# Designing a nanobody against a bacterial N-acetyltransferase, swap by swap

Target, [ribosomal protein bS18]-alanine N-acetyltransferase from Bacillaceae: MMKEVKQETKVREMLIEDLPSVIVIENESFKTPWKKRDFLHDLLKNTFSHYLVIEKDKEVVGYCGIWIVLESAQITNIAISPKERGHQLGKKLFNEVLNHAREQGATELTLEVRESNVIAQNLYKHFGMKIVGKREGYYQDNGEDALVMWVKL

Starting binder, a 124-residue nanobody: QVQLQESGGGLVQTGGSLRLSCKASGRLNNRMTVAWSRQAPGKQREFVASIFWAFGLTYYSGSVKGRFTVSRDNAKETVYLQMNDLKPEDSAVYYCAAARVAVTDFEEEDFDYWGRGTQVTVSS

Here is the predicted structure of the unmutated complex.
Amino acid sequence: MMKEVKQETKVREMLIEDLPSVIVIENESFKTPWKKRDFLHDLLKNTFSHYLVIEKDKEVVGYCGIWIVLESAQITNIAISPKERGHQLGKKLFNEVLNHAREQGATELTLEVRESNVIAQNLYKHFGMKIVGKREGYYQDNGEDALVMWVKL
Amino acid sequence: QVQLQESGGGLVQTGGSLRLSCKASGRLNNRMTVAWSRQAPGKQREFVASIFWAFGLTYYSGSVKGRFTVSRDNAKETVYLQMNDLKPEDSAVYYCAAARVAVTDFEEEDFDYWGRGTQVTVSS
Repeated sequence: MMKEVKQETKVREMLIEDLPSVIVIENESFKTPWKKRDFLHDLLKNTFSHYLVIEKDKEVVGYCGIWIVLESAQITNIAISPKERGHQLGKKLFNEVLNHAREQGATELTLEVRESNVIAQNLYKHFGMKIVGKREGYYQDNGEDALVMWVKL
Repeated sequence: QVQLQESGGGLVQTGGSLRLSCKASGRLNNRMTVAWSRQAPGKQREFVASIFWAFGLTYYSGSVKGRFTVSRDNAKETVYLQMNDLKPEDSAVYYCAAARVAVTDFEEEDFDYWGRGTQVTVSS
């Protein structure tokens, strides 16, 4: 077959219309998921929140929430739909999150990640993040520790 | 499900200090806000102070700014309110509350979990 298969991926700011898709991903990804009212509150009332979505073929398949206060950014949530296996989508989303944080004036970014999630840790290290701390027993489901990772933007 | 329990209230003289504790039975996470409010007899509940778990970022009402400090202890799932230079007008029942979201303006309806309160009485 001579036709190239197009897969169009796009990262953009989250819209309220994205919430049905985002909530599905949230419910599939987290043990204590936010509900619609929580997302609406953060989108409409939290002036330091920023949300990005990643689309694949115009379907929202992932999202990231970021809080930016002055020069500091922190990821509050990042998730790709389990149906979309590729770390390529996560890599693209994370790259655009870093770009967005820089555009908003952040000079540093932090996140928490499960100590057992070596795949995500390696992705973050690829973008220059370093482990700078540990939060013992941070995750509610199994008491697992979180690693705190940091990067200068 | 988070349950909150305040402690540390009591009787103190004007100019004195107290430290209130708010202990959570569940885990507090980076999306959450913990706030202190107070209610004196015959008055509406008023915002005192809050802390965002993510950054440890704090906010204070004008009436307590410079005298009160809110802080957290991640290991103990506990938020503290250090109250210095107490005045008779600080006498109230102090309530701890937690929201599953960032709350930048105190609105009672945004808080999902509430403690039962602890009485602070400041004598002249």

All structures, contacts and effects on binding described here are computed by prediction models; none was measured at the bench. Numbering is sequential along each chain.

The target site combines a greasy patch (Phe48, Trp67, Val69), a helix carrying Arg37, Asp38, His41 and Lys45, and a polar edge with Glu112, Arg135 and Gln140. In the starting model, binder CDR1 covers the polar edge, CDR2 the greasy patch and CDR3 the helix. Each round is compared with the current lead.

## Round 1: Arg27Ala + Arg31Met

This CDR1 pair is predicted to diminish binding, so the start remains the lead. There, binder Arg27 hydrogen-bonds through its side chain to the backbone of target Gly137, while Arg31 forms a salt bridge with Glu26 and a hydrogen bond with Asn77. The variant has no reliable modelled pose, so its new contacts can't be read. Losing two positive charges is a likely reason, though the swaps aren't separated.

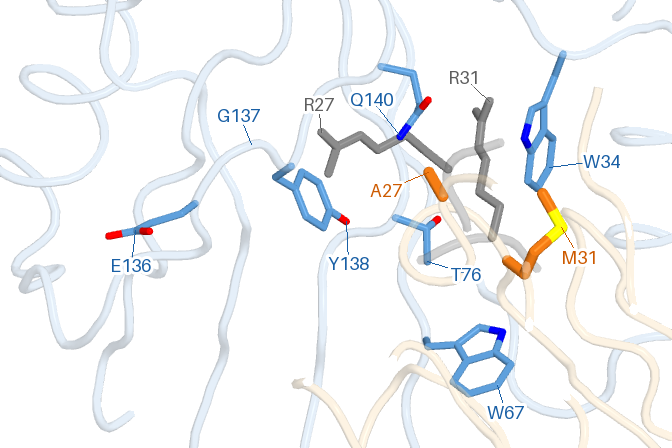
Arg27Ala + Arg31Met in close-up, old side chains gray, new ones orange and target residues blue, including Trp34, Gly137 and Gln140. These views use one predicted model apiece and draw its polar contacts as dashes; the discussion ignores those that don't recur across predictions.

## Round 2: Asn29Asp + Asn30His

Predicted affinity is higher with this CDR1 pair, which becomes the current lead. Residue 29 stays at the margin of target Tyr138 either way. Asn30 hydrogen-bonds to Glu112 and Arg135; His30 instead reaches the backbone of Thr76 and the side chain of Tyr138, and packs against Thr76. The larger His ring may help by adding that packing, but Asp29 could contribute too.

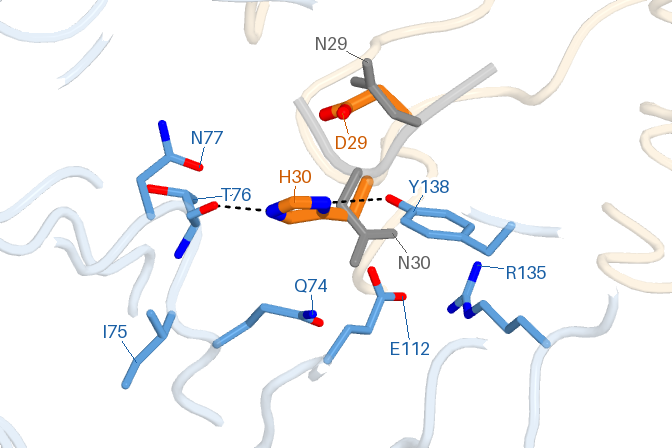
Asn29Asp + Asn30His beside target residues Thr76, Glu112, Arg135 and Tyr138.

## Round 3: Phe52Leu

This single CDR2 swap comes out ahead in the prediction and is carried forward. Phe52 rests against target Phe48; Leu52 touches both Phe48 and Trp67. Nearby, binder Ala102 gains contact with Phe48, while Leu57 loses it and Asp110 gives up a hydrogen bond to His41. Leu is smaller yet still hydrophobic, which probably suits this greasy patch.

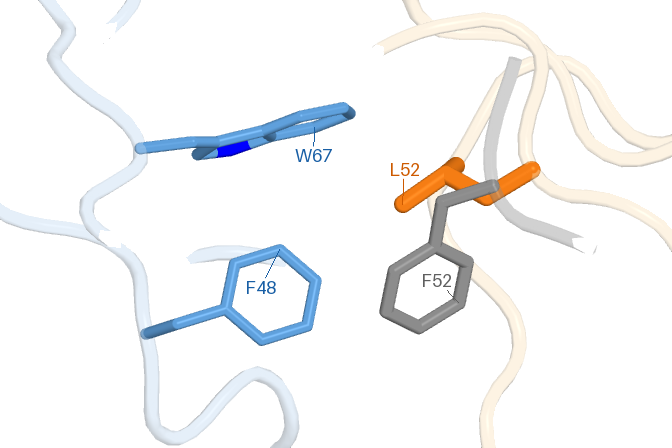
Phe52Leu beside target residues Phe48 and Trp67.

## Round 4: Ala54Pro

Also in CDR2, this swap is disfavored by the calculation, and the lead stands. Ala54 sits against target Trp67; Pro54 keeps that contact and adds Gln74. The contacts therefore don't explain the drop. Proline's stiffer backbone is one possible cause.

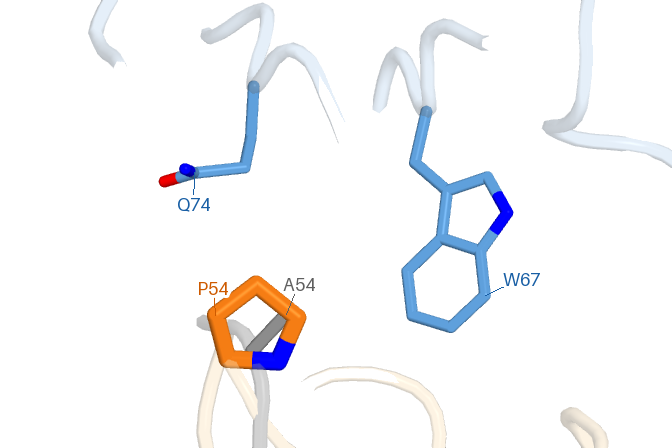
Ala54Pro beside target residues Trp67 and Gln74.

## Round 5: Gly26Phe + Phe55Tyr + Leu57Phe

One CDR1 swap and two in CDR2 make for a much weaker expected binder, and none is kept. Phe55 lies across target Trp67, Val69, Ser72 and Gln74. Tyr55 holds only Gln74 by packing, though its side chain hydrogen-bonds to the backbones of Trp67 and Gln74. Phe57 still meets Val69, Phe26 finds no lasting partner, and Ala54 loses Trp67. The more polar Tyr may pay for its hydrogen bonds with lost greasy contact, but three swaps share the result.

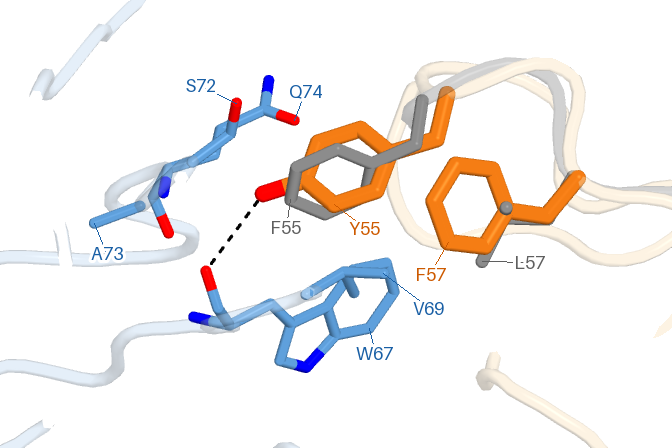
Phe55Tyr + Leu57Phe beside target residues Trp67, Val69, Ser72 and Gln74.

## Round 6: Arg100Lys + Asp110Asn

Predicted affinity is lower with these two CDR3 swaps, so the lead is unchanged. Lys100 keeps Arg100's backbone hydrogen bond to target Trp34 and its salt bridge with Asp38, but not its packing on Asp38. Asp110 hovers near Arg37, His41 and Lys45; Asn110 stays near only His41. Asn gives up a negative charge beside basic residues without adding firm contact, a plausible though unisolated cost.

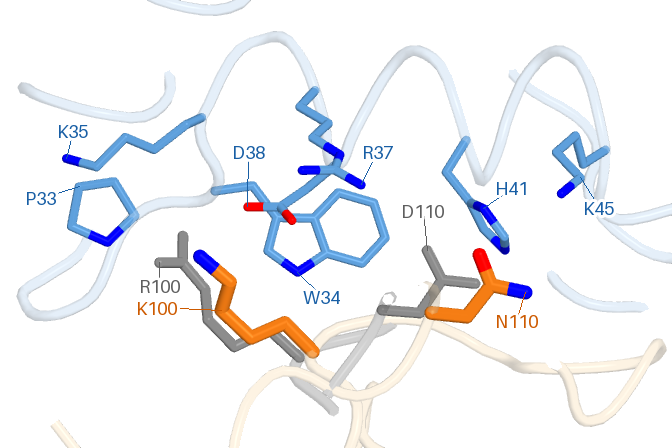
Arg100Lys + Asp110Asn beside target residues Trp34, Arg37, Asp38, His41 and Lys45.

## Round 7: Phe55Trp + Leu57Met

The calculation places this CDR2 pair behind the lead, which stays. Trp55 retains target Trp67 and Gln74, adding Thr76 and a hydrogen bond to Gln74, but leaves Val69 and Ser72. Met57 still touches Val69. The whole pose shifts: His30 gains a hydrogen bond to Asn77 and Asp110 one to His41, while Arg31 loses Thr76 and Ala54 loses Trp67. Trp may simply be too large to sit where Phe did.

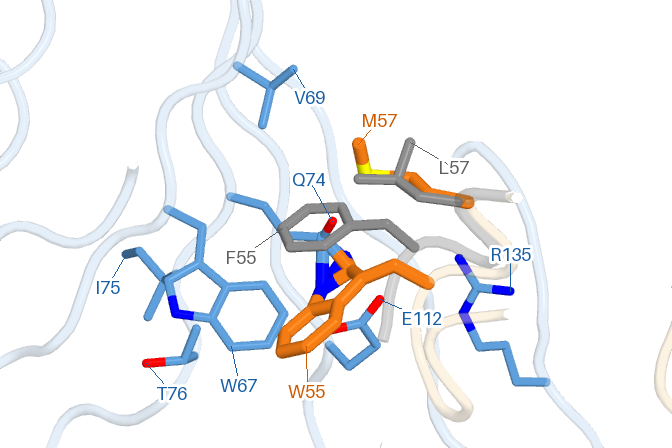
Phe55Trp + Leu57Met, with the old binder laid onto the new pose, beside target residues Trp67, Val69, Gln74 and Thr76.

## Round 8: Arg100Asn + Phe111Tyr

This CDR3 pair is expected to be a weaker binder and is dropped. Asn100 preserves the backbone hydrogen bond to target Trp34 but loses the salt bridge and packing with Asp38. Residue 111 has no lasting target contact before or after. The missing charge pair is the likelier cost, although Tyr111 can't be excluded.

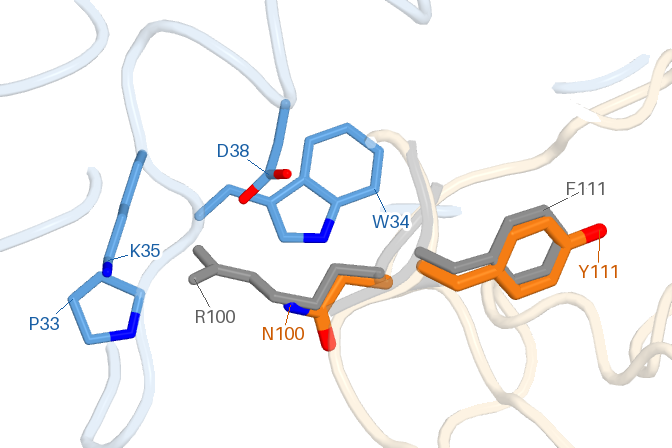
Arg100Asn + Phe111Tyr beside target residues Trp34, Lys35 and Asp38.

## Round 9: Arg31His + Asp110Asn

With one swap in CDR1 and one in CDR3, predicted affinity is far lower; the lead holds. Arg31 pairs with target Glu26, hydrogen-bonds to Asn77 and lies against Trp34, Trp67 and Thr76. Asp110 is only near the helix. No dependable pose emerges for the variant, so replacement contacts are unknown. His is shorter than Arg and mostly uncharged, which may leave Glu26 unpaired.

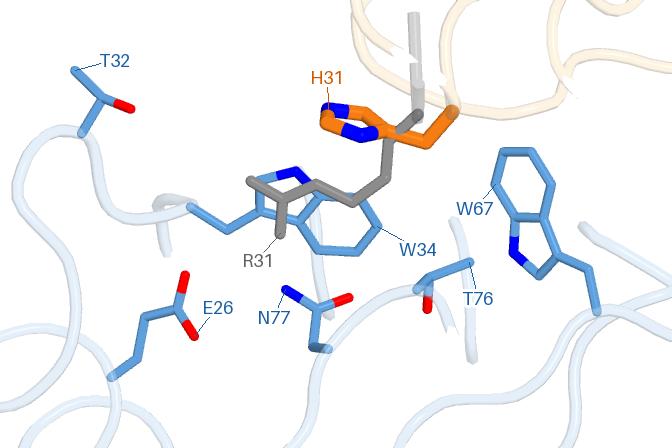
Arg31His beside target residues Glu26, Trp34, Trp67, Thr76 and Asn77.

## Round 10: Phe55Lys + Arg100Met

This CDR2 and CDR3 combination is strongly disfavored by the calculation and goes no further. It replaces Phe55, on target Trp67 and Val69, and Arg100, paired with Asp38. The modelled pose is again too uncertain to interpret. A charged Lys is a poor match for a greasy patch, and Met can't form the salt bridge; either could matter.

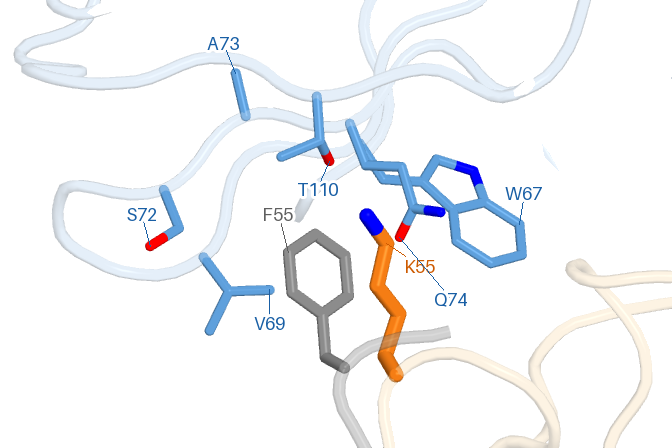
Phe55Lys, laid onto the earlier design's pose, beside target residues Trp67, Val69, Ser72 and Gln74.

## Round 11: Arg100Asp + Val101Ile + Asp110Asn

These three CDR3 swaps are predicted to diminish binding, leaving the lead in place. Asp100 keeps the backbone hydrogen bond to target Trp34 but now sits near Asp38, where Arg100 had an opposite charge. Ile101 holds the same Trp34, Asp38 and His41 contacts as Val101, and Asn110 is merely close to His41. Repulsion between the two acids is a reasonable suspect.

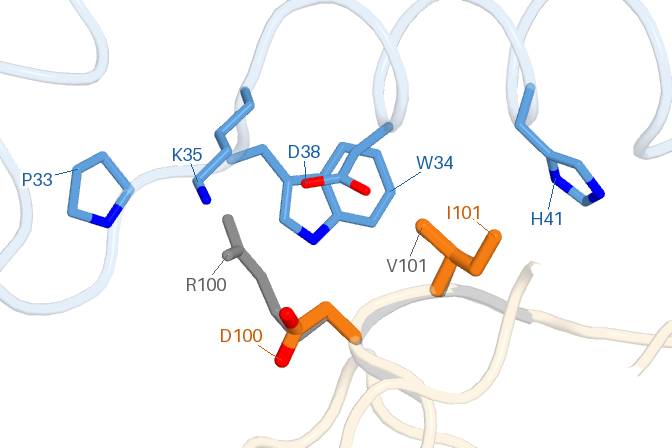
Arg100Asp + Val101Ile beside target residues Trp34, Asp38 and His41.

## Round 12: Arg100Pro + Val101Phe + Val103Leu

Another CDR3 trio comes out behind in the prediction and is set aside. Pro100 still packs against target Asp38 but loses both the salt bridge and the backbone hydrogen bond to Trp34. Phe101 keeps Asp38 and His41 but not Trp34, while Leu103 gains His41. The lost charge pair may outweigh that gain, though the swaps remain tangled.

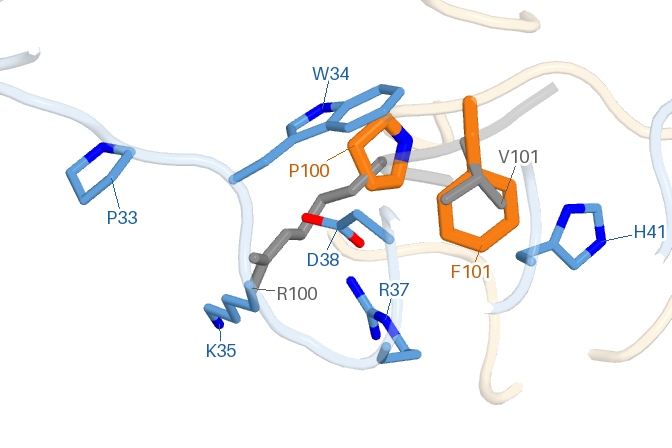
Arg100Pro + Val101Phe beside target residues Trp34, Asp38 and His41.

## Round 13: Arg31Asp + Arg100Leu

Swapping both arginines yields a far weaker expected binder, so neither change is retained. Arg31 pairs with target Glu26 and Arg100 with Asp38. The variant's pose can't be trusted in detail, but Asp31 would bring a negative charge to a spot where Arg met an acid, and Leu100 can't pair with Asp38.

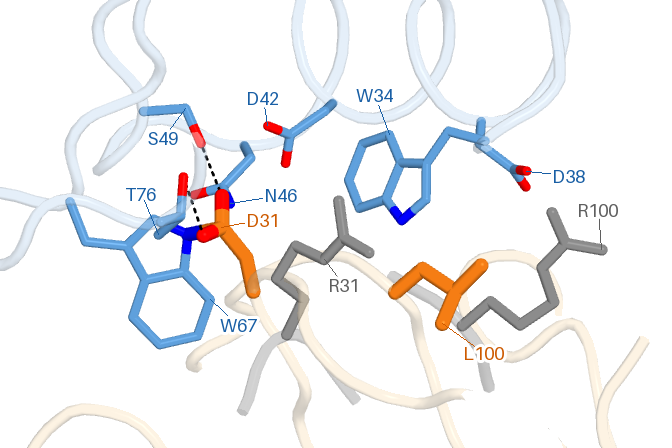
Arg31Asp + Arg100Leu beside target residues Trp34, Asp38, Trp67 and Thr76.

## Round 14: Arg100Asn + Asp110Leu

This CDR3 pair is predicted to boost binding and becomes the current lead. Asn100 keeps the backbone hydrogen bond to target Trp34 and gives up Asp38. Leu110 packs against Arg37 and His41, which Asp110 only approached. Elsewhere, Arg27 gains a side-chain hydrogen bond to the backbone of Glu136 but loses packing on Gln140; Leu57 gains Phe48; Arg31 loses its Glu26 salt bridge. Asn100 fell short alongside Tyr111, so Leu110's added hydrophobic contact is the likelier help, though it is never tested alone.

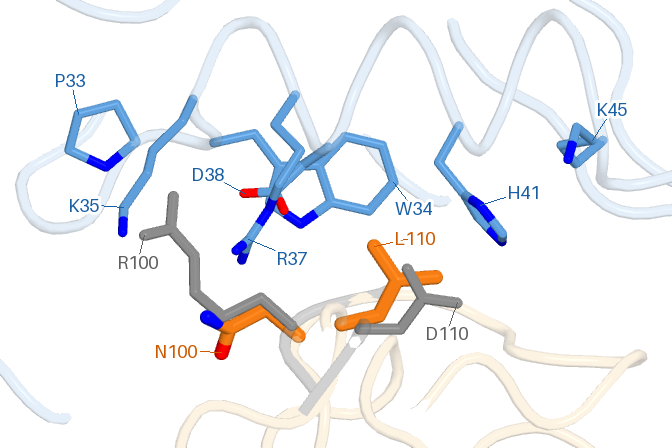
Arg100Asn + Asp110Leu beside target residues Trp34, Arg37, Asp38 and His41.

## Round 15: Gly26Lys + His30Asn + Met32Ser

Predicted affinity is higher again with these three CDR1 swaps, and all are carried forward. Lys26 packs on target Gln140, where Gly26 had no steady contact. Asn30 trades His30's Thr76 contacts for hydrogen bonds to Gln74, Glu112 and Arg135, keeping the backbone one to Tyr138. Arg31 now hydrogen-bonds to the backbone of Thr76, while binder Asp112 comes near Asp38, a like charge. Residue 32 touches nothing steadily. Polar Asn suits these polar neighbors, but the credit is shared.

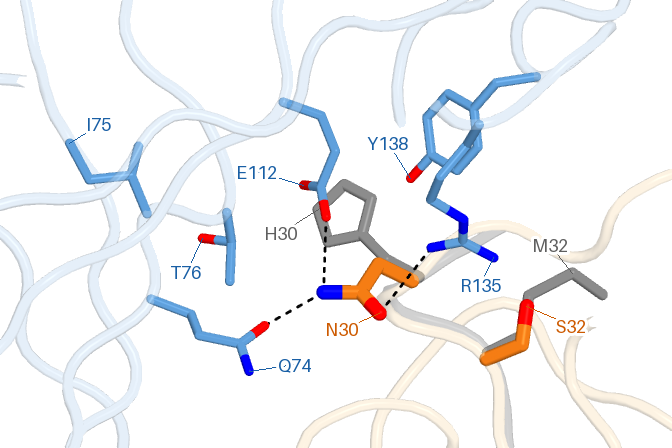
His30Asn + Met32Ser beside target residues Gln74, Thr76, Glu112, Arg135 and Tyr138.

## Round 16: Leu28Arg + Phe55Asn

This CDR1 and CDR2 pair is expected to be a much weaker binder, and the lead stays put. Asn55 retains only target Trp67 from Phe55's contacts, and Arg28 merely nears Thr32 and Gln140. The pose shifts: Arg27 loses Glu136, Gly137 and Tyr138, while Arg31 regains Glu26. Small, polar Asn probably can't replace Phe's greasy surface.

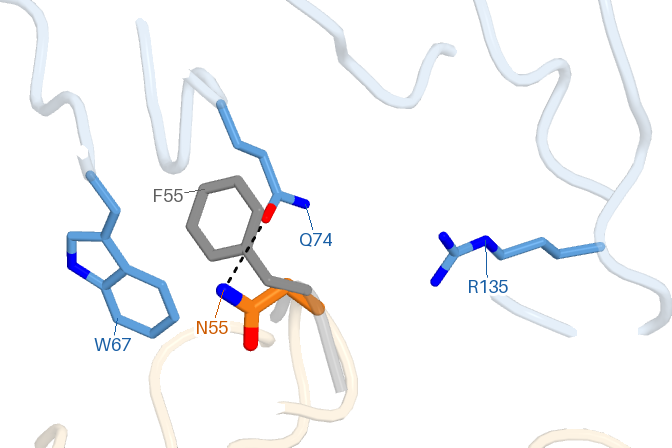
Phe55Asn, with the old binder laid onto the new pose, beside target residues Trp67, Gln74 and Arg135.

## The final design

The lead from round 15 is the overall best, with predicted affinity far higher than the start. It carries Gly26Lys, Asn29Asp, Met32Ser, Phe52Leu, Arg100Asn and Asp110Leu; residue 30 is Asn again.

Final binder: QVQLQESGGGLVQTGGSLRLSCKASKRLDNRSTVAWSRQAPGKQREFVASILWAFGLTYYSGSVKGRFTVSRDNAKETVYLQMNDLKPEDSAVYYCAAANVAVTDFEEELFDYWGRGTQVTVSS

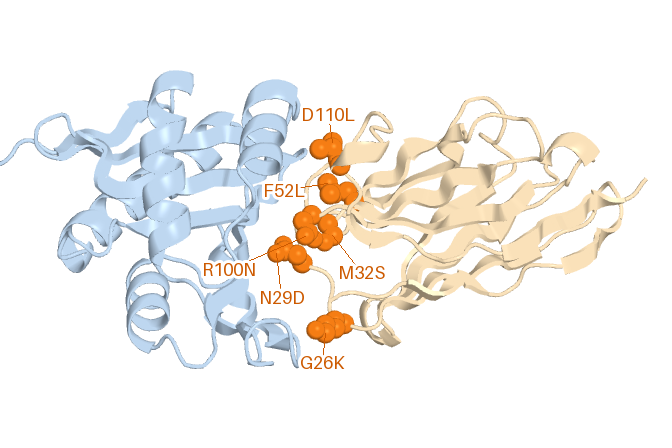
The whole final complex, target pale blue and binder pale orange, with side chains that differ from the start shown as orange spheres.

## What this target wants from a binder

The predictions favor a greasy CDR2 on target Phe48, Trp67 and Val69. Keep Phe55: Tyr, Trp, Lys and Asn all fall behind there, though always with partner swaps. Leu52 and Ala54 have cleaner support, since Phe52Leu and Ala54Pro were each tried alone.

In CDR1, keep a long, positive Arg at 31; Met, His and Asp all appear in losing combinations. At 30, a side chain that hydrogen-bonds to the polar edge is favored, with His or Asn working in different contexts. Lys26 looks useful but unproven alone.

In CDR3, favor hydrophobic Leu110 against Arg37 and His41; Asn110 appears only in losing sets. Position 100 tolerates Asn beside Leu110, so the Asp38 salt bridge isn't essential, but avoid an acid there. Acidic Glu107 and Asp112 pair with Lys45 and with Lys35 and Arg37 in the final model. Neither was varied, so keeping them is a cautious inference.